# Antibody Fv variants against ribosomal protein bS20

The target was small ribosomal subunit protein bS20 from an Acidobacteriota bacterium.

Target sequence: MPNVKSAEKRMRQNVRRRSNNRRRRSEMRTEIKRFRQLLSDKKVDDARDVLKGVYSVIDRTAQHGVIHSNTAARYKSRLAKHLNESAS

Starting Fv, numbered sequentially along each chain: VH: EVQLVQSGAEVKKPGASVKVSCKASGYTFTSNDMHWVRQAPGQGLEWIGGINPSNGDAFYRRKFQGRVTMTADTSTSTVYMELSSLRSEDTAVYYCARPDFVYMGVLDYWGQGTLVTVSS VL: DVQVTQSPSSLSASVGDRVTITCRSSQSVDHSKGDSGLSWYLHKPGKAPQLLIYEIDGLASGVPDRFSGSGSGTDFTLTISSLQPEDFATYYCQQHYGRSITFGQGTKVEIK

All structures and outcomes described here were predicted by computation, and none was measured.

## 1. VH V102→I

Relative to the starting design, VH V102→I made the predicted interaction stronger. In CDR-H3, valine had packed against target I32, R36, Y75 and L79, with a backbone hydrogen bond to R78. Isoleucine gave up I32 and packed against R78 in place of that bond, while VL E55 gained a hydrogen bond to target Y75. The extra carbon may have filled this largely nonpolar patch better. The change was kept.

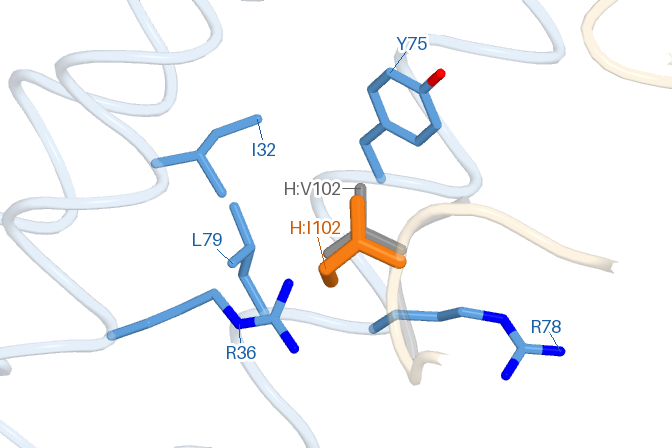
VH V102→I among target I32, R36, Y75, R78 and L79, with the old side chain gray, the new one orange and target residues blue. These views use one predicted model apiece and draw its polar contacts as dashes; the text counts only contacts that most of the models share.

## 2. VH F101→Y

For VH F101→Y, computed binding was much weaker. This CDR-H3 phenylalanine had rested against target H82 and made a backbone hydrogen bond to R78. The mutant could not be placed reliably, so no contacts showed why an added hydroxyl cost so much. Phenylalanine stayed.

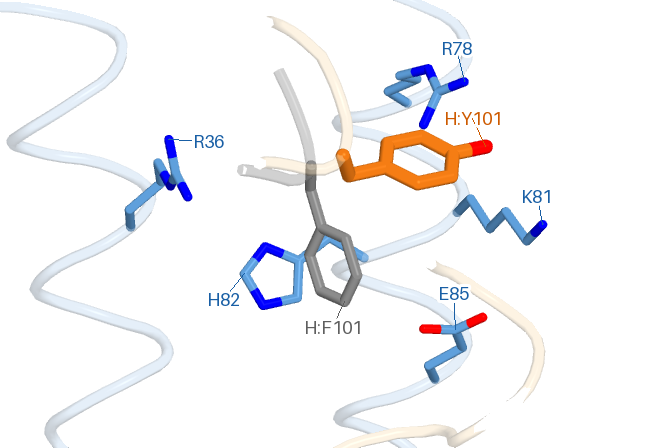
VH F101→Y laid onto the earlier pose, near target R78, K81, H82 and E85.

## 3. VL S32→T

VL S32→T appeared to have essentially no effect on predicted binding. Either residue at this CDR-L1 position formed a backbone-to-backbone hydrogen bond with target H68, a contact that depends little on the side chain. Serine stayed.

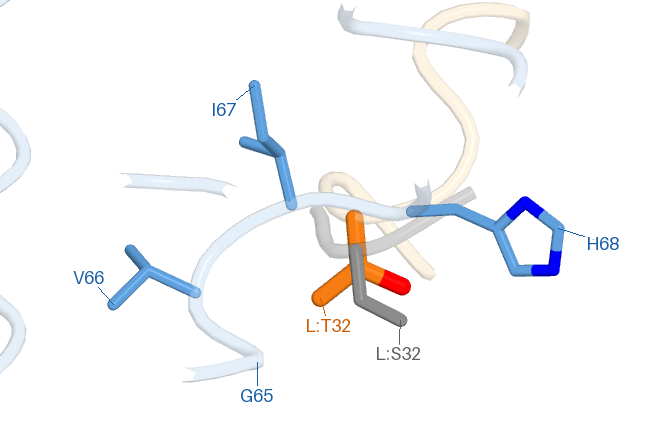
VL S32→T beside target G65, V66, I67 and H68.

## 4. VH M104→D

It seemed that VH M104→D left predicted affinity higher. Methionine in CDR-H3 had only grazed target R74, whereas aspartate formed salt bridges with R74 and R78. VH S31 gained a hydrogen bond to target E85, and VL lost hydrogen bonds to target H68, T71 and Y75. Placing a carboxylate by arginines one helical turn apart probably outweighed those losses. The change was carried forward.

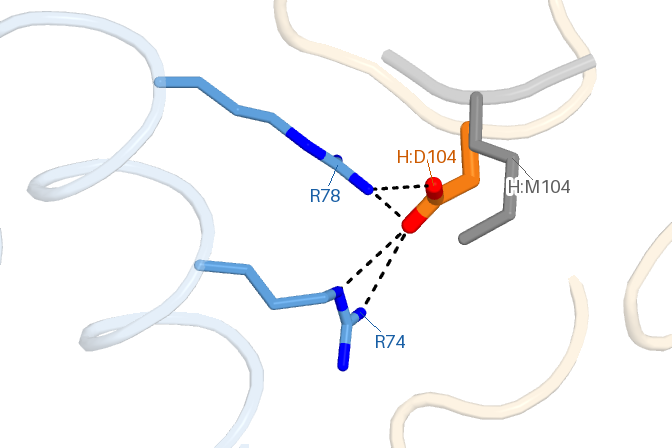
VH M104→D with target R74 and R78.

## 5. VH D104→P

Relative to the best design so far, VH D104→P made the modelled interaction much weaker. Proline lay against target R78 but had no charge to sustain the salt bridges to R74 and R78. Hydrogen bonds elsewhere rearranged, and new ones from CDR-L1 to target H68 and T71 evidently did not compensate. Aspartate stayed.

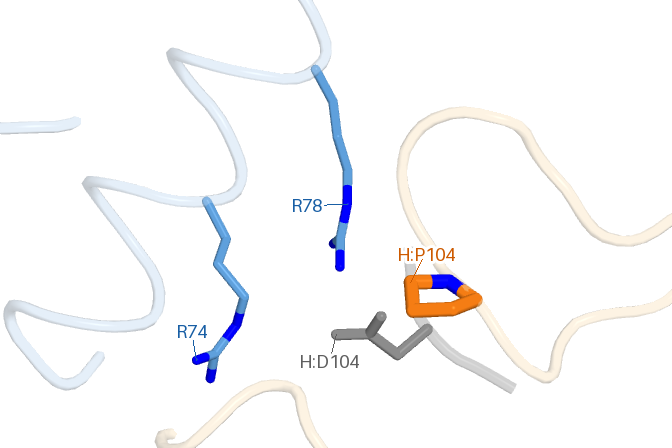
VH D104→P with target R74 and R78.

## 6. VH F101→K

Computed binding for VH F101→K was about unaltered. Phenylalanine had by now been packing against target R78, K81 and H82. Lysine kept only H82, and VH S31 lost its hydrogen bond to target E85. A long aliphatic stem with a positive tip near E85 may have been a fair exchange for the ring. The change was not adopted.

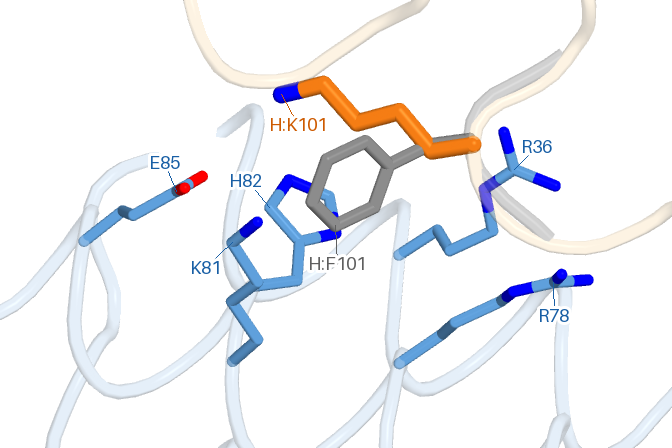
VH F101→K near target R78, K81, H82 and E85.

## 7. VL S61→N

VL S61→N appeared to make little difference to modelled binding. The CDR-L2 serine had no consistent contact, and asparagine merely brushed target K33, suggesting a position at the rim of the interface. Serine was retained.

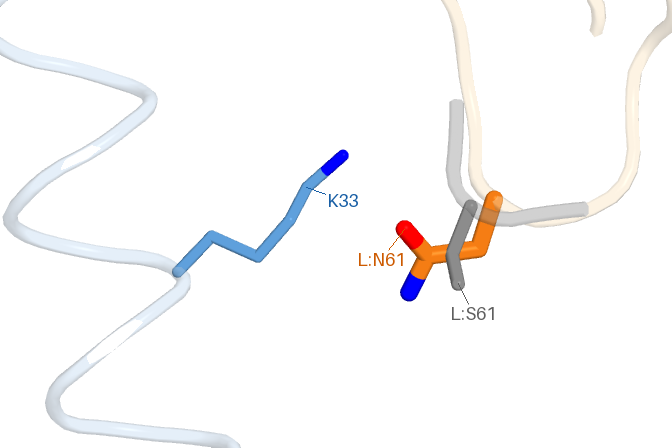
VL S61→N beside target K33.

## 8. VH D100→P

VH D100→P seemed to leave predicted affinity far lower. The CDR-H3 aspartate had formed a salt bridge with target R36, and the mutant gave no trustworthy pose. Proline removes the charge and restricts the backbone, either of which could have been responsible. The change was dropped.

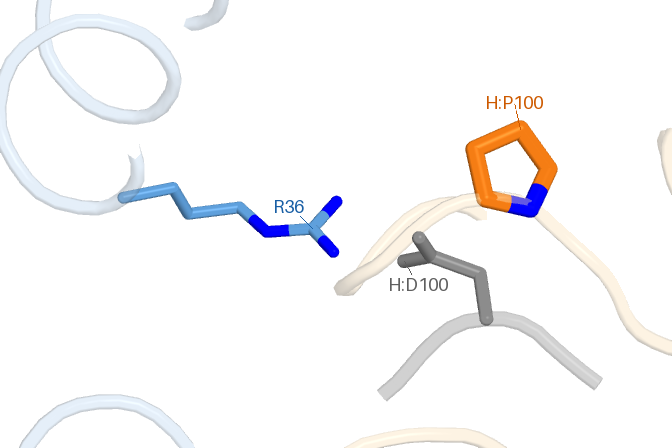
VH D100→P with target R36.

## 9. VH F101→R / VL H31→D

Compared with the best design so far, VH F101→R / VL H31→D strengthened the predicted interaction. Arginine gave up the ring's packing on target R78 and K81, kept H82 and added a salt bridge to E85, which lost its hydrogen bond from VH S31. Neither residue at VL 31, in CDR-L1, held a steady contact, though nearby VL K33 gained a backbone hydrogen bond to target N70. The salt bridge may have helped, as may extra negative charge near a basic target, but neither change was made alone. Both were kept.

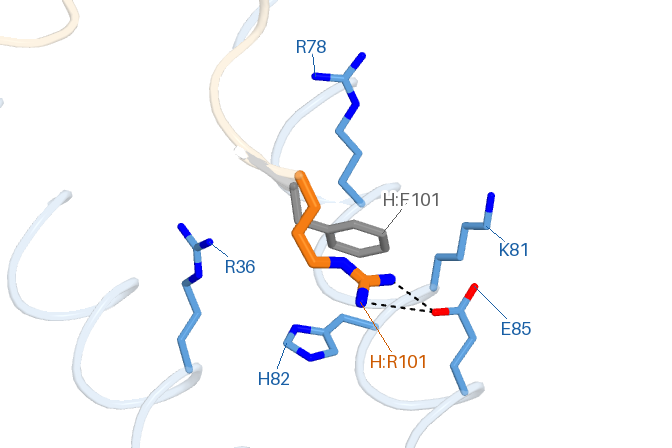
VH F101→R near target R78, K81, H82 and E85.

## 10. VH R101→Y

For VH R101→Y, computed binding was much weaker. Tyrosine lay against target H82 and E85 and replaced the salt bridge to E85 with a hydrogen bond. The pose shifted, and CDR-L1 exchanged hydrogen bonds to target N70, T71 and R74 for others to R25 and Y75. As with the earlier tyrosine mutant, the rigid, hydroxyl-tipped ring may have been hard to accommodate. Arginine stayed.

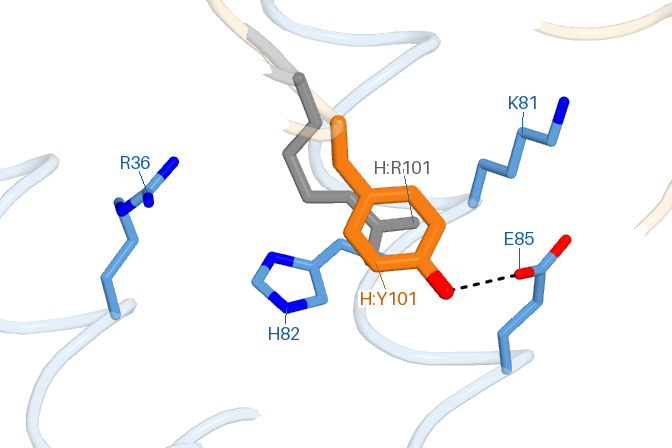
VH R101→Y near target K81, H82 and E85.

## 11. VL G34→Q

VL G34→Q appeared to have no real effect on predicted binding. The CDR-L1 glycine had made backbone hydrogen bonds to target T71 and R74, while glutamine only skimmed R25 in a shifted pose. VL D30 took over a salt bridge to target R22 from VL D57, VH Y103 reached target I32, and VL Y54 left target R29. Gains and losses apparently balanced, and glycine was retained.

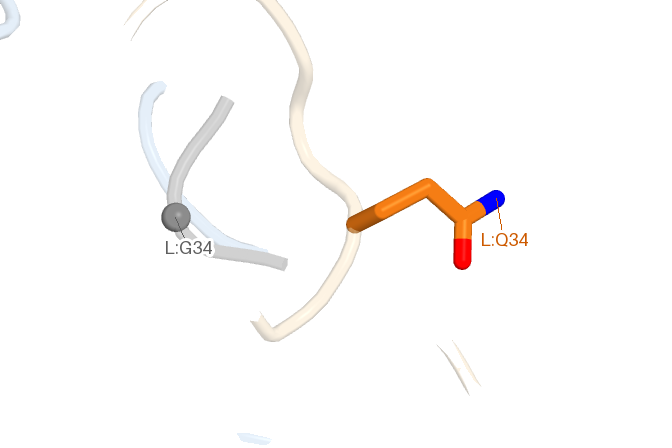
VL G34→Q with the old binder laid onto the new pose and no target residue close enough to draw.

## 12. VH D104→P / VL G58→A

It seemed that VH D104→P / VL G58→A left predicted affinity lower. Proline again traded the salt bridges to target R74 and R78 for packing against R78. In CDR-L2, alanine settled against target R29, which glycine had hardly reached, while VL Y54 lost that contact. The earlier proline mutant pointed to VH 104 as the likely cost, and the alanine's own effect was not isolated. Neither change was kept.

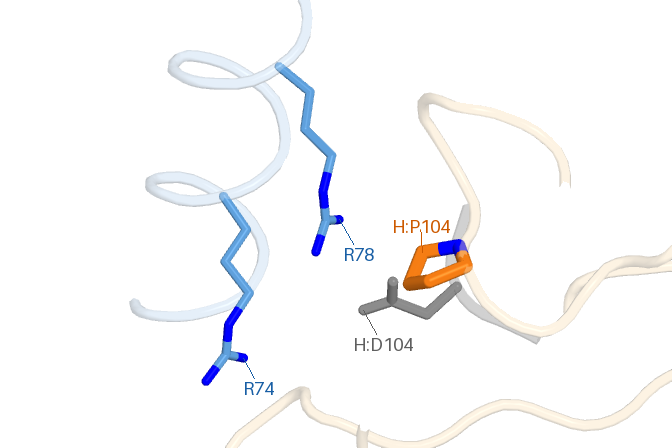
VH D104→P beside target R74 and R78.

## 13. VH I102→F / VH Y103→Q

Relative to the best design so far, VH I102→F / VH Y103→Q made the predicted interaction far weaker. Isoleucine had nestled among target R36, Y75, R78 and L79, with the neighbouring tyrosine against target Y75. No dependable pose emerged. Crowding by phenylalanine and loss of the tyrosine ring were both plausible causes, but they could not be separated. Both changes were dropped.

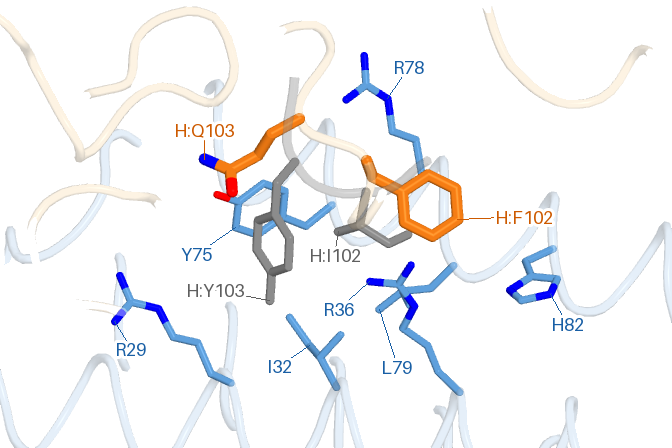
VH I102→F / VH Y103→Q laid onto the earlier pose, among target I32, R36, Y75, R78 and L79.

## 14. VH R101→D / VH D104→P

Computed binding for VH R101→D / VH D104→P was far weaker. The changes removed the side chains that had formed salt bridges with target E85, R74 and R78, and the mutant's placement was uncertain. Proline alone had already been costly, so the share due to aspartate was unknown. Neither was adopted.

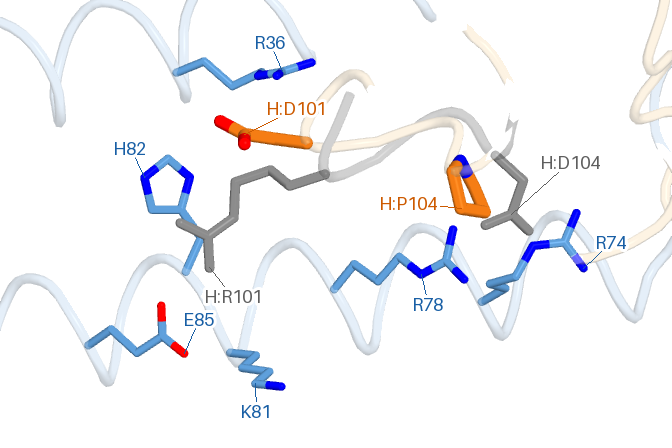
VH R101→D / VH D104→P laid onto the earlier pose, near target R74, R78, H82 and E85.

## 15. VH R101→E

VH R101→E appeared to impair predicted binding severely. Arginine had lain against target H82 and paired with E85. Glutamate would probably repel E85, although there was no reliable pose to confirm this. Arginine stayed.

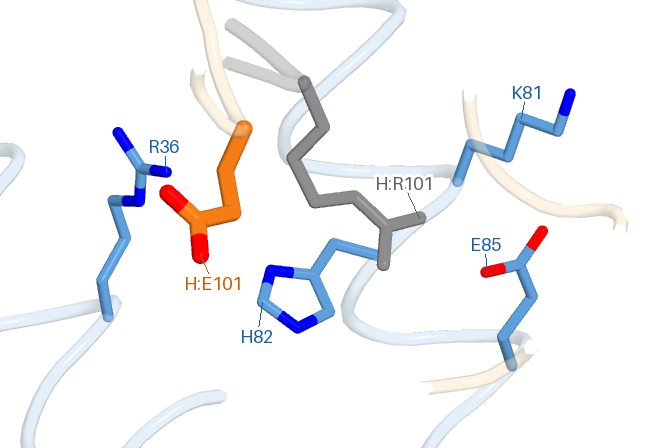
VH R101→E laid onto the earlier pose, near target K81, H82 and E85.

## 16. VH R101→N

VH R101→N seemed to leave modelled affinity far lower. This complex also could not be placed with confidence. Short, neutral asparagine presumably lacked both the reach to cover target H82 and the charge to pair with E85, so avoiding repulsion was apparently not enough. The change was dropped.

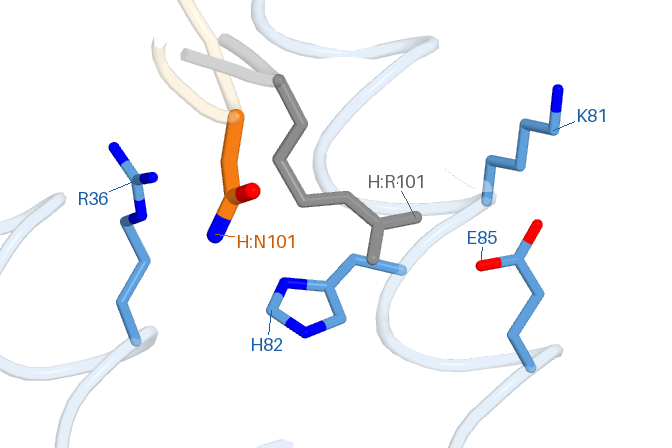
VH R101→N laid onto the earlier pose, near target K81, H82 and E85.

## 17. VH P99→E

Against the best design so far, VH P99→E made the predicted interaction stronger. Neither residue at the base of CDR-H3 touched the target consistently, so contacts did not explain the gain. A freer backbone or long-range attraction to the basic target might have contributed. The change was kept.

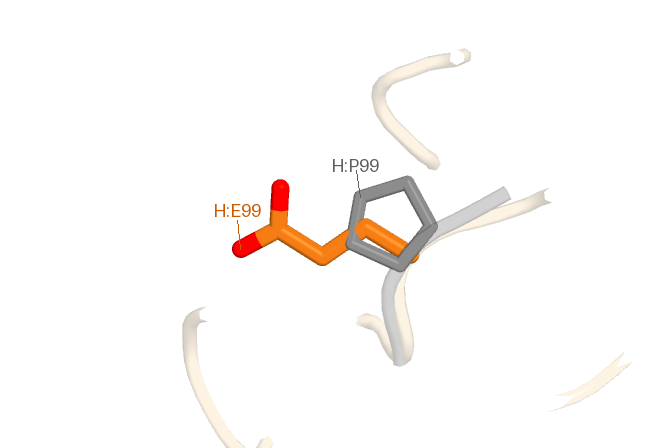
VH P99→E, with no target residue close enough to draw.

## 18. VL Y54→Q

For VL Y54→Q, computed binding was about unchanged. The framework tyrosine had leaned on target R29, which glutamine scarcely reached. New packing between VH Y103 and target I32 may have offset the loss. Tyrosine was retained.

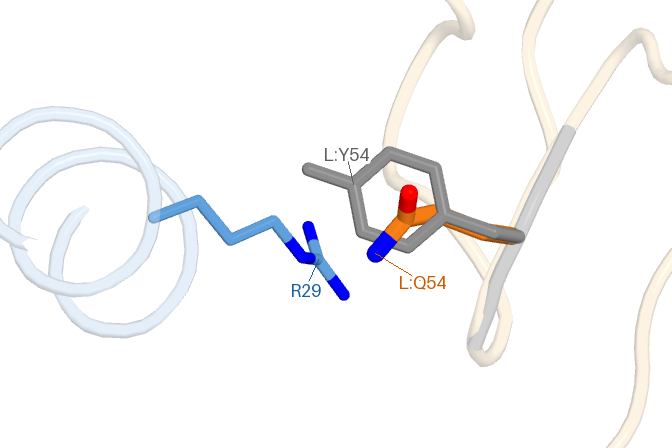
VL Y54→Q beside target R29.

## The best design and what the predictions favored

Mutant 17 was the best overall, carrying VH P99→E / VH F101→R / VH V102→I / VH M104→D / VL H31→D. It was predicted to bind far better than the start, and its interface was modelled with confidence.

Final sequences: VH: EVQLVQSGAEVKKPGASVKVSCKASGYTFTSNDMHWVRQAPGQGLEWIGGINPSNGDAFYRRKFQGRVTMTADTSTSTVYMELSSLRSEDTAVYYCAREDRIYDGVLDYWGQGTLVTVSS VL: DVQVTQSPSSLSASVGDRVTITCRSSQSVDDSKGDSGLSWYLHKPGKAPQLLIYEIDGLASGVPDRFSGSGSGTDFTLTISSLQPEDFATYYCQQHYGRSITFGQGTKVEIK

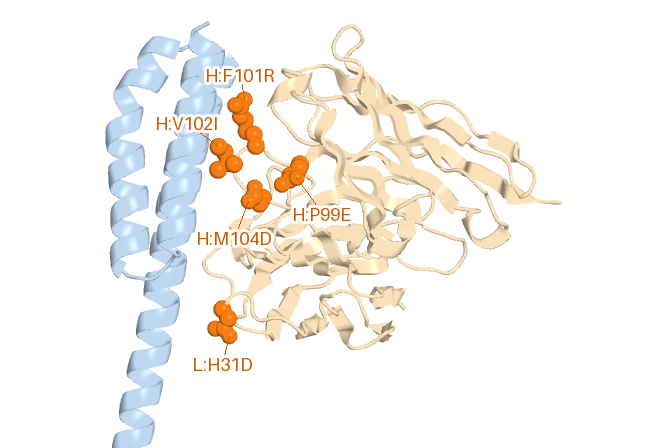
The final complex, with the target pale blue, the binder pale orange and side chains that differ from the start as orange spheres.

The predictions favored a CDR-H3 that matched the charges on the target's helices locally. That meant aspartate at VH 100 for target R36 and at VH 104 for target R74 and R78. Although the target is strongly basic, VH 101 faced target H82 and E85, and the best design had arginine there. Lysine and phenylalanine were comparable to each other in an earlier background. Between these charges, isoleucine was preferred to valine at VH 102, against target Y75 and L79, with the ring of VH Y103 also on Y75.

VL supported this core through backbone hydrogen bonds from K33, G34 and E55 to target N70, R74 and R29, respectively, and through the acidic VL D57, which paired with target R22, R25 and R29 but was never varied. The single changes at VL 32, 34, 54 and 61 mattered little. Acidic residues at VH 99 and VL 31 were carried without steady contacts, and only the former was shown to help on its own.

The predictions argued against proline at VH 100 or 104, against tyrosine, asparagine or an acidic side chain at VH 101, and against combining phenylalanine at VH 102 with glutamine at VH 103.